Mutating a nanobody against a bacterial SCP2 domain

The target is a bacterial SCP2 domain-containing protein, possibly just one domain of it.

Target sequence: MAYTDVKETFEKMPSVFNAEKAQGIDAAVQYFIEGAGGGNWFIELKDGNCRVEEGTHDSPKVTITMNTGIWLALVNQEMSGMQAAMSGKLKAQGDTMLAQKIPLIFPL

Starting nanobody: QVQLVESGGGLVQAGGSLRLSCAASGSVTSDNIMGWYRQAPGKQRELVAAINGDGDTAYADSVKGRFTLSRDNAKNTVYLQMNSLKPEDTAVYYCNVLLNTEYWGQGTQVTVSS

The two are predicted to dock like this:
Amino acid sequence: MAYTDVKETFEKMPSVFNAEKAQGIDAAVQYFIEGAGGGNWFIELKDGNCRVEEGTHDSPKVTITMNTGIWLALVNQEMSGMQAAMSGKLKAQGDTMLAQKIPLIFPL
Amino acid sequence: QVQLVESGGGLVQAGGSLRLSCAASGSVTSDNIMGWYRQAPGKQRELVAAINGDGDTAYADSVKGRFTLSRDNAKNTVYLQMNSLKPEDTAVYYCNVLLNTEYWGQGTQVTVSS
Repeated sequence: MAYTDVKETFEKMPSVFNAEKAQGIDAAVQYFIEGAGGGNWFIELKDGNCRVEEGTHDSPKVTITMNTGIWLALVNQEMSGMQAAMSGKLKAQGDTMLAQKIPLIFPL
Repeated sequence: QVQLVESGGGLVQAGGSLRLSCAASGSVTSDNIMGWYRQAPGKQRELVAAINGDGDTAYADSVKGRFTLSRDNAKNTVYLQMNSLKPEDTAVYYCNVLLNTEYWGQGTQVTVSS
């Protein structure tokens, strides 16, 4: 079933967390999901564990911004991150290498 | 720490071809999506091609069909084959991790004469 609710996708992340892919990572990733049904969520990785919460992290290593439609298309595999970046619909600042590991760590 | 070395640029006549190389090292791995960007004088840097670790590619409309991106994960190197070059392709070309804004190498100049 395709995801239709942004909040649900972030709430699902801890249940699909791949701790092996997160080894050696001590950092936070901030998402700003704009538009109707959006919001702010961060993912904190530390000592092989994760914390996924609504809100704004004090010191994220990378921030990622997109609208709700783009986020849902990405998690539903209807659009790739490359396509979203190419069209300017996904923006990132900071450690984009870390951002690219998130789909591997959290395979929704 | 990202280390990226671009090469292969030069002067070519319109309709010609060039092959750019990007040797990556440091924290760049085969899990990273790599992109080629270009910046013409007075313009913003634009993403023109991207490739993931599995070899899947995406291209800007302005280069689709003319540019082909490939990678050799064992050498941690990406290649941009540019065919049917046009004067509007003239720019400094940079490689980077996709959407990275914090480090840029010196790039490689591509100049396409009419």

The target's site includes three helical methionines, Met82, Met86 and Met97, along with Ala85, Gln100 and the stretch from Leu90 to Thr96. All structures and outcomes here are computed, not measured. Each round mutates the best design so far.

Problem 1. Does I33Y/N52L make the nanobody a weaker binder?

Solution. Yes, it is predicted to be far weaker. The binder's Ile33, in CDR1, rests against target Met82 and Gln100 and makes a backbone hydrogen bond to the latter, while Asn52, in CDR2, only grazes that methionine. The variant cannot be placed reliably. Tyrosine may be too bulky here, but neither mutation is tested alone.

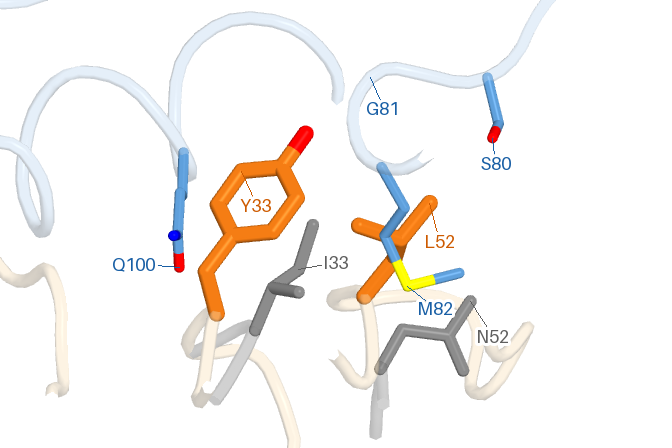
I33Y/N52L laid onto the earlier pose, with old side chains gray, new ones orange, and target Ser80, Gly81, Met82 and Gln100 blue. The close-ups each come from a single predicted structure, whose polar contacts are dashed; the description keeps to bonds found in a majority of the models.

Problem 2. Would you expect L98H to destabilise the complex?

Solution. Yes, it is likely to be greatly destabilised. In CDR3, Leu98 lies against target Met82 and Ala85 and forms a backbone hydrogen bond to target Thr96. With histidine, no dependable binding arrangement emerges, suggesting that a polar ring suits this greasy patch poorly.

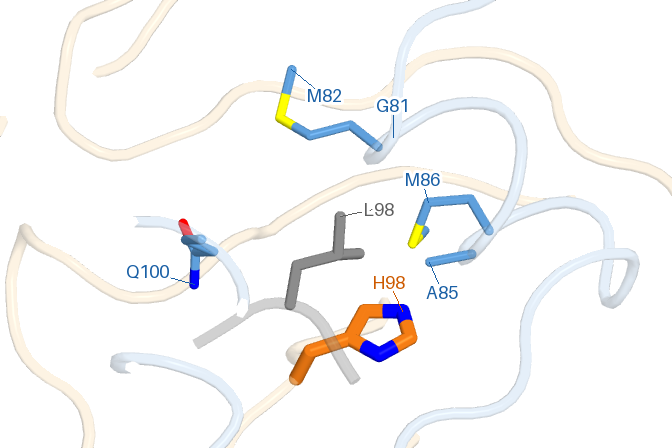
L98H beside target Met82, Ala85 and Met86.

Problem 3. Is L99G worth pursuing for binding?

Solution. No, it is predicted to bind worse. Leu99 of CDR3 contacts target Ala85 and Ala92, and the glycine variant's placement is uncertain. Removing the side chain probably sacrifices hydrophobic contact and loosens the loop.

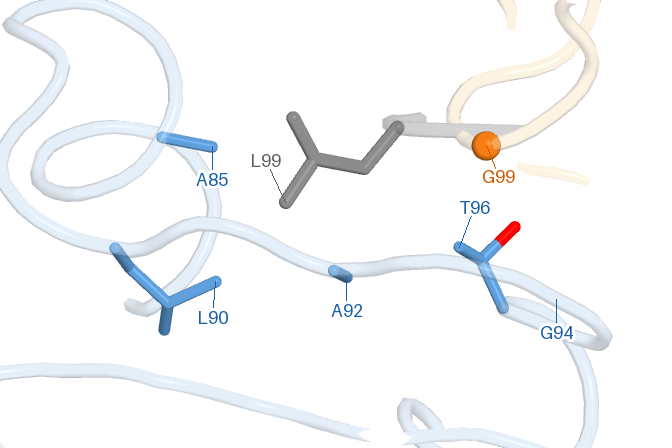
L99G near target Ala85, Leu90 and Ala92.

Problem 4. Might N32H weaken binding to the target?

Solution. No, predicted binding is about equivalent. Asn32 of CDR1 touches target Met97 and hydrogen-bonds to target Gln100. Histidine gives up the bond but keeps the methionine contact, where its ring may compensate. The starting design stays in place.

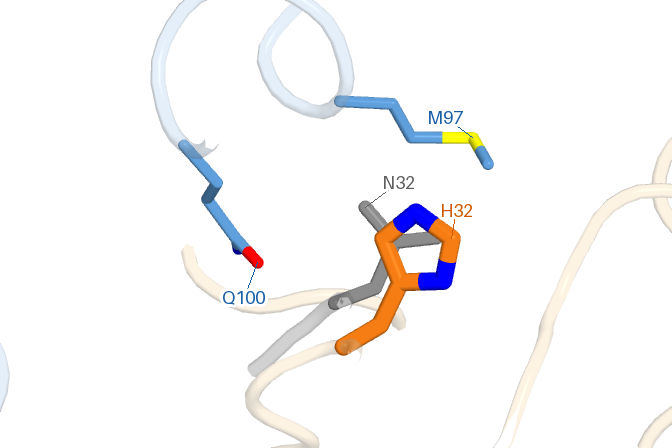
N32H with target Met97 and Gln100.

Problem 5. Would N32D/E102N make the complex less stable?

Solution. Yes, it is likely destabilised. The binder's Asp32 loses the hydrogen bond and only brushes target Met97 and Gln100, and CDR3 position 102 nearly loses its contact with target Gly94. Binder Leu99 gains target Thr96, but binder Leu98 leaves target Ala85. Thinner contact at either mutated position could explain the decline.

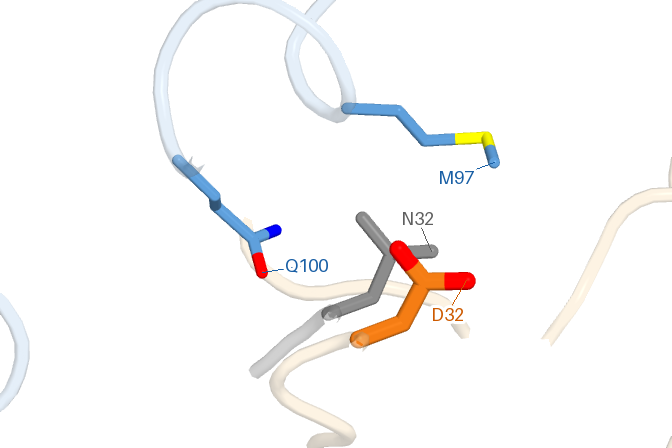
N32D next to target Met97 and Gln100.

Problem 6. Is the L98Y/N100H variant worth pursuing?

Solution. No, its computed binding is far worse. Both original CDR3 residues make backbone hydrogen bonds to target Thr96, and the leucine also fits against target Met82 and Ala85. The variant finds no convincing position. Tyrosine may overfill the leucine's space, although the histidine could contribute too.

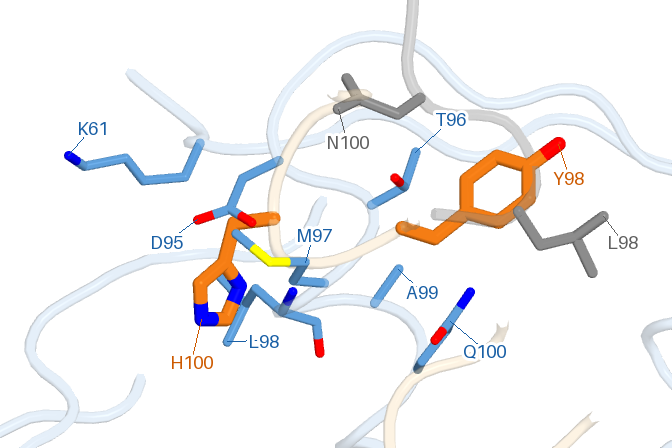
L98Y/N100H laid onto the earlier pose, near target Asp95, Thr96, Met97 and Gln100.

Problem 7. Could you tell me whether A58D/N100S gives a weaker binder?

Solution. Not weaker; it is predicted to be stronger, and becomes the best design so far. In CDR2, Ala58 touches target Met82, whereas Asp58 lies against target Met86, which binder Ala50 now reaches too. Binder Ser100 retains the backbone bond to target Thr96, while binder Glu102 loses target Gly94. A better fit around the target's Met86 may help, but the credit belongs to the pair.

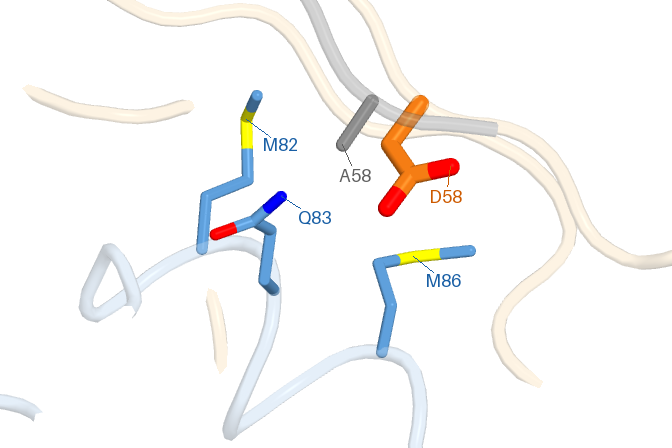
A58D beside target Met82, Gln83 and Met86.

Problem 8. Would you expect N52D/T101S to destabilise the complex?

Solution. No, it is likely stabilised, and both mutations are carried forward. The binder's Asp52 settles against target Met82, which asparagine scarcely reaches. In CDR3, Thr101 contacts target Gln93, whereas Ser101 merely skims target Gly94. Binder Val2 and Ala50 lose target Met97 and Met86, respectively. The closer CDR2 contact may outweigh these losses, though the two mutations' effects cannot be separated.

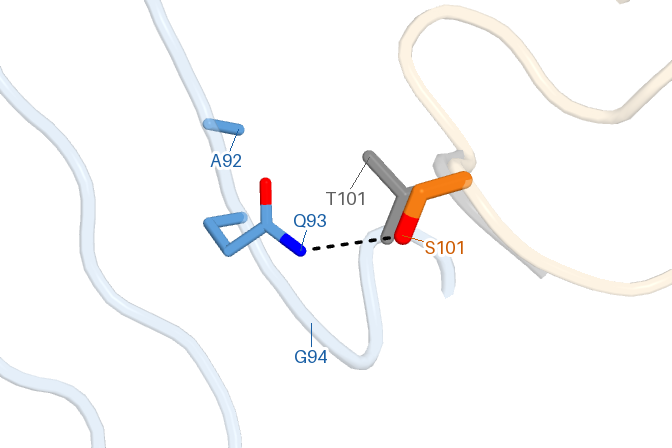
T101S alongside target Ala92, Gln93 and Gly94.

Problem 9. Is S101P worth taking further?

Solution. No, it is expected to bind far worse. The binder's Ser101 hardly meets target Gly94, so lost contact does little to explain why the variant has no reliable placement. Proline restricts the backbone and removes its amide hydrogen, which may distort CDR3.

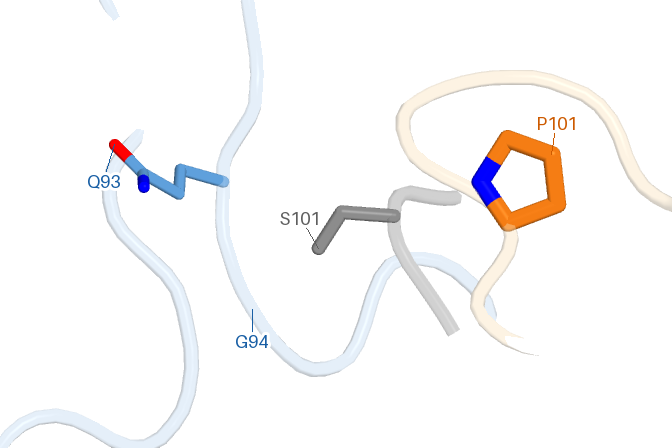
S101P near target Gln93 and Gly94.

Problem 10. Does N32Y/L98N weaken the binder?

Solution. Yes, severely, according to the prediction. Beforehand, binder Asn32 hydrogen-bonds to target Gln100, and binder Leu98 covers target Met82 and Ala85. Afterwards, no trustworthy complex emerges. A polar replacement for the leucine is a plausible cause, as in round 2, but the tyrosine may also matter.

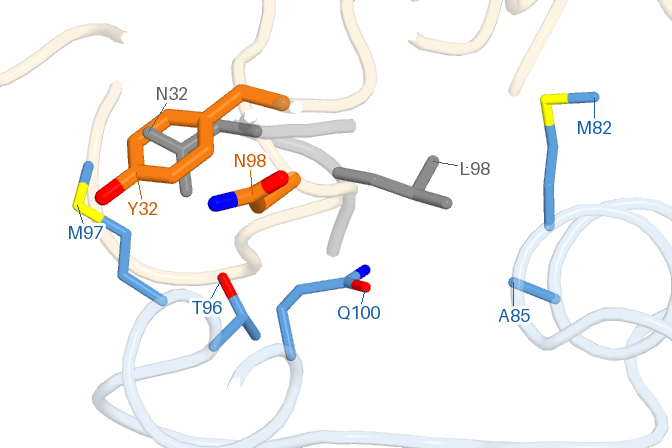
N32Y/L98N among target Met82, Ala85, Thr96, Met97 and Gln100.

Problem 11. Should I33T be expected to destabilise the complex?

Solution. No, stability likely stays about the same, and the mutation is not kept. The binder's Thr33 preserves contact with target Met82 and the backbone bond to target Gln100, but loses the packing against that glutamine. Binder Ser100 regains a backbone bond to target Thr96 that has lapsed in the best design so far. Threonine, branched like isoleucine, seems an adequate substitute.

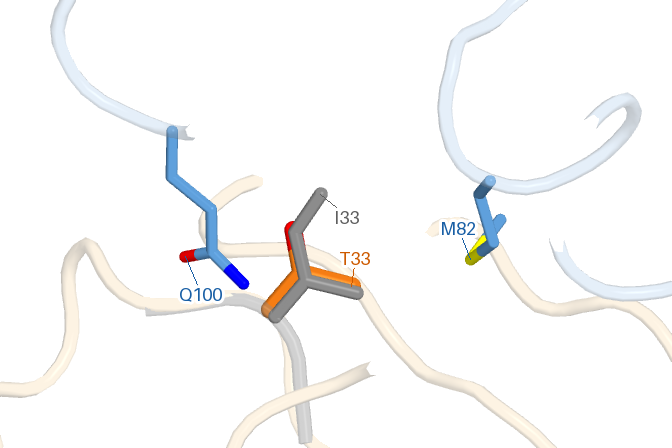
I33T with target Met82 and Gln100.

Problem 12. Is D58T worth pursuing for binding?

Solution. No, modelled binding is far worse. The binder's Asp58 touches target Met86, and threonine touches both that residue and target Met82, so the contacts do not explain the drop. Aspartate's charge or unbranched attachment to the backbone may matter.

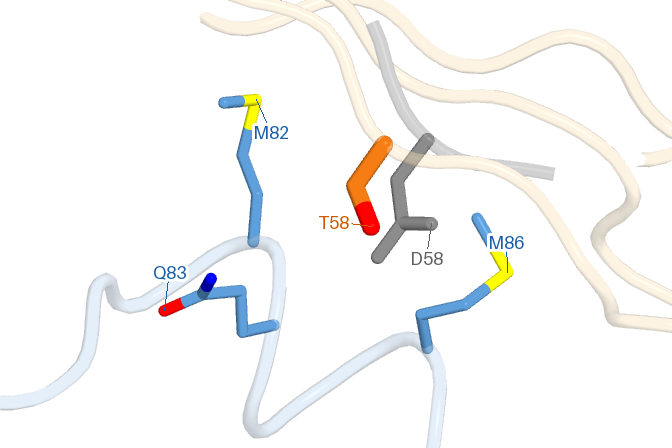
D58T next to target Met82, Gln83 and Met86.

Problem 13. Might S100Y make this a weaker binder?

Solution. Not weaker; it is predicted to be stronger, and becomes the best design so far. The binder's Ser100 has only a glancing contact with target Thr96. Tyrosine makes the backbone hydrogen bond there and lies against target Asp95 and Met97. Binder Val2 and Ser27 also regain that methionine, and binder Glu102 regains target Gly94. Aromatic rings pair well with methionine, so the ring plausibly steadies this side of the interface.

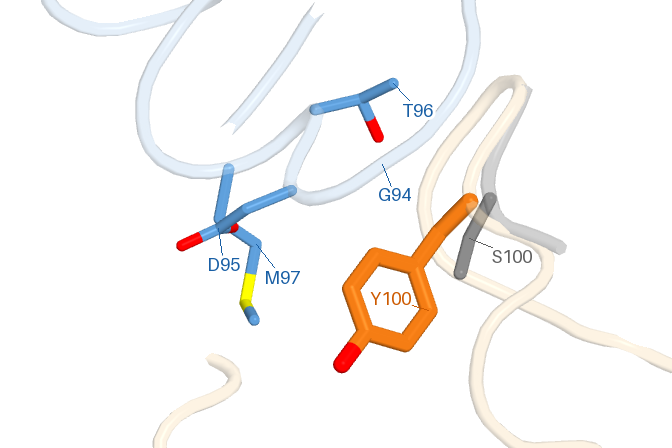
S100Y beside target Gly94, Asp95, Thr96 and Met97.

Problem 14. Would you expect I33D to destabilise the complex?

Solution. No, stability is likely about unchanged, so isoleucine stays. The binder's Asp33 loses target Met82 but keeps both packing and the backbone bond with target Gln100. Binder Ser101 adds a hydrogen bond to the backbone of target Gly94. Together with round 11, this suggests that the backbone bond matters more here than a hydrophobic side chain.

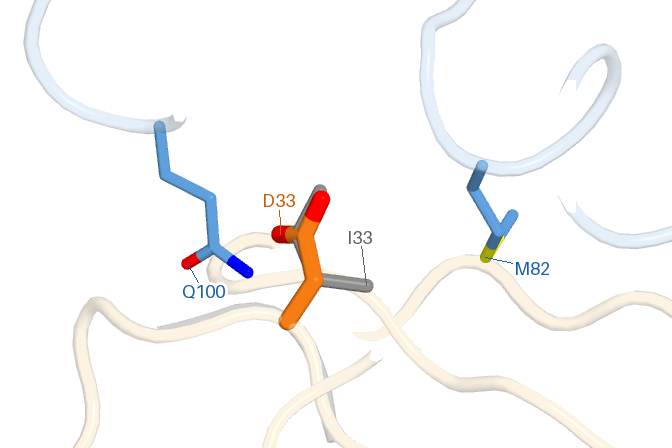
I33D near target Met82 and Gln100.

Problem 15. Is the N32S variant worth pursuing?

Solution. No, it is predicted to bind worse. The binder's Asn32 hydrogen-bonds to target Gln100, which the shorter serine barely reaches. Histidine loses that bond without penalty in round 4, but it rests on target Met97, so this position may need at least one of the two contacts.

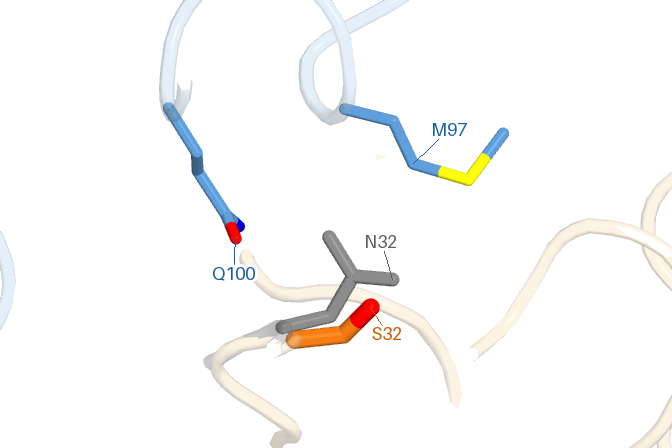
N32S with target Met97 and Gln100.

Problem 16. Does A50Y make binding weaker?

Solution. Yes, far weaker in the prediction. Ala50 of CDR2 sits against target Met82, and with tyrosine the nanobody cannot be positioned with confidence. A space that suits a methyl group probably cannot hold a large ring.

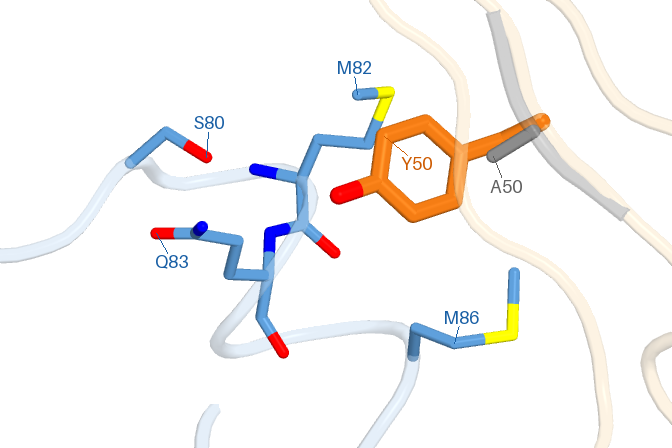
A50Y laid onto the earlier pose, by target Met82, Gln83 and Met86.

Problem 17. Would V97Y/E102L make the complex less stable?

Solution. Yes, it is likely much less stable. In CDR3, Tyr97 touches target Met97 just as valine does, and Leu102 keeps target Gly94 while adding target Asp95. Binder Ser101 gains hydrogen bonding to that glycine's backbone, but binder Ser27 loses target Met97. These contacts do not account for so large a decline. Crowding by tyrosine, or leucine's poor match to an acidic neighbour, might contribute.

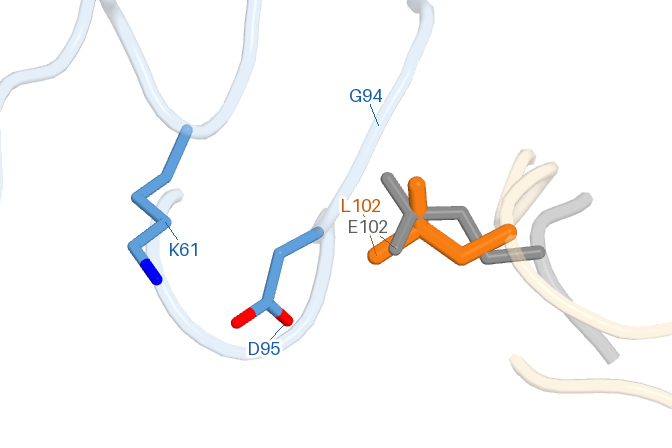
E102L near target Lys61, Gly94 and Asp95.

Problem 18. Is A50Y/D58A worth pursuing for binding?

Solution. No, it is expected to bind far worse. The binder's Ala50 touches target Met82, and its Asp58 now spans target Met82 and Met86. The variant has no credible placement. A50Y alone fares similarly, so shrinking binder residue 58 apparently does not make room for the ring.

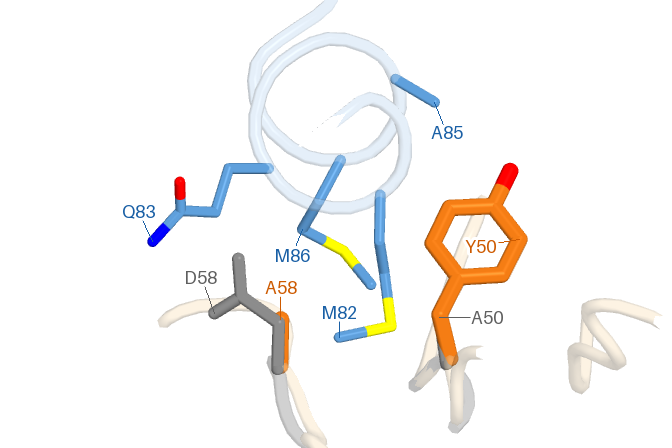
A50Y/D58A laid onto the earlier pose, with target Met82, Gln83, Ala85 and Met86.

The best design overall comes from round 13. It carries N52D/A58D/N100Y/T101S and is predicted to bind far better than the starting nanobody.

Final sequence: QVQLVESGGGLVQAGGSLRLSCAASGSVTSDNIMGWYRQAPGKQRELVAAIDGDGDTDYADSVKGRFTLSRDNAKNTVYLQMNSLKPEDTAVYYCNVLLYSEYWGQGTQVTVSS

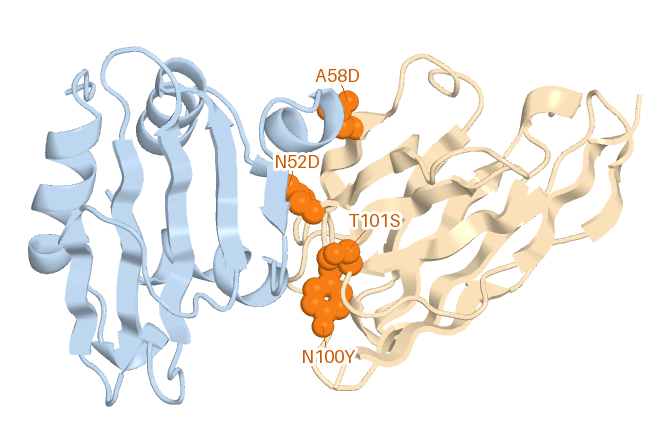
The whole final complex, with the target pale blue, the binder pale orange and the side chains of N52D/A58D/N100Y/T101S as orange spheres.

The predictions favor a binder that covers the target's methionines while making backbone hydrogen bonds to target Thr96 and Gln100. In CDR3, they favor hydrophobic Leu98 against target Met82 and Ala85, and Leu99 against target Ala85 and Leu90 to Ala92. The binder's aromatic Tyr100 and compact Val97 meet target Met97.

In CDR2, they favor a small Ala50, with Asp52 and Asp58, near target Met82 and Met86, although each aspartate arrives with a partner mutation. In CDR1, position 32 appears to need enough reach to engage the target, as asparagine and histidine do, while position 33 accepts isoleucine, threonine or aspartate with its backbone bond intact.

On the binder, the predictions argue against serine at 32, tyrosine at 50, threonine at 58, histidine at 98, glycine at 99 and proline at 101. Tyrosines at 32, 33, 97 and 98 are also suspect, though they appear only in paired mutations.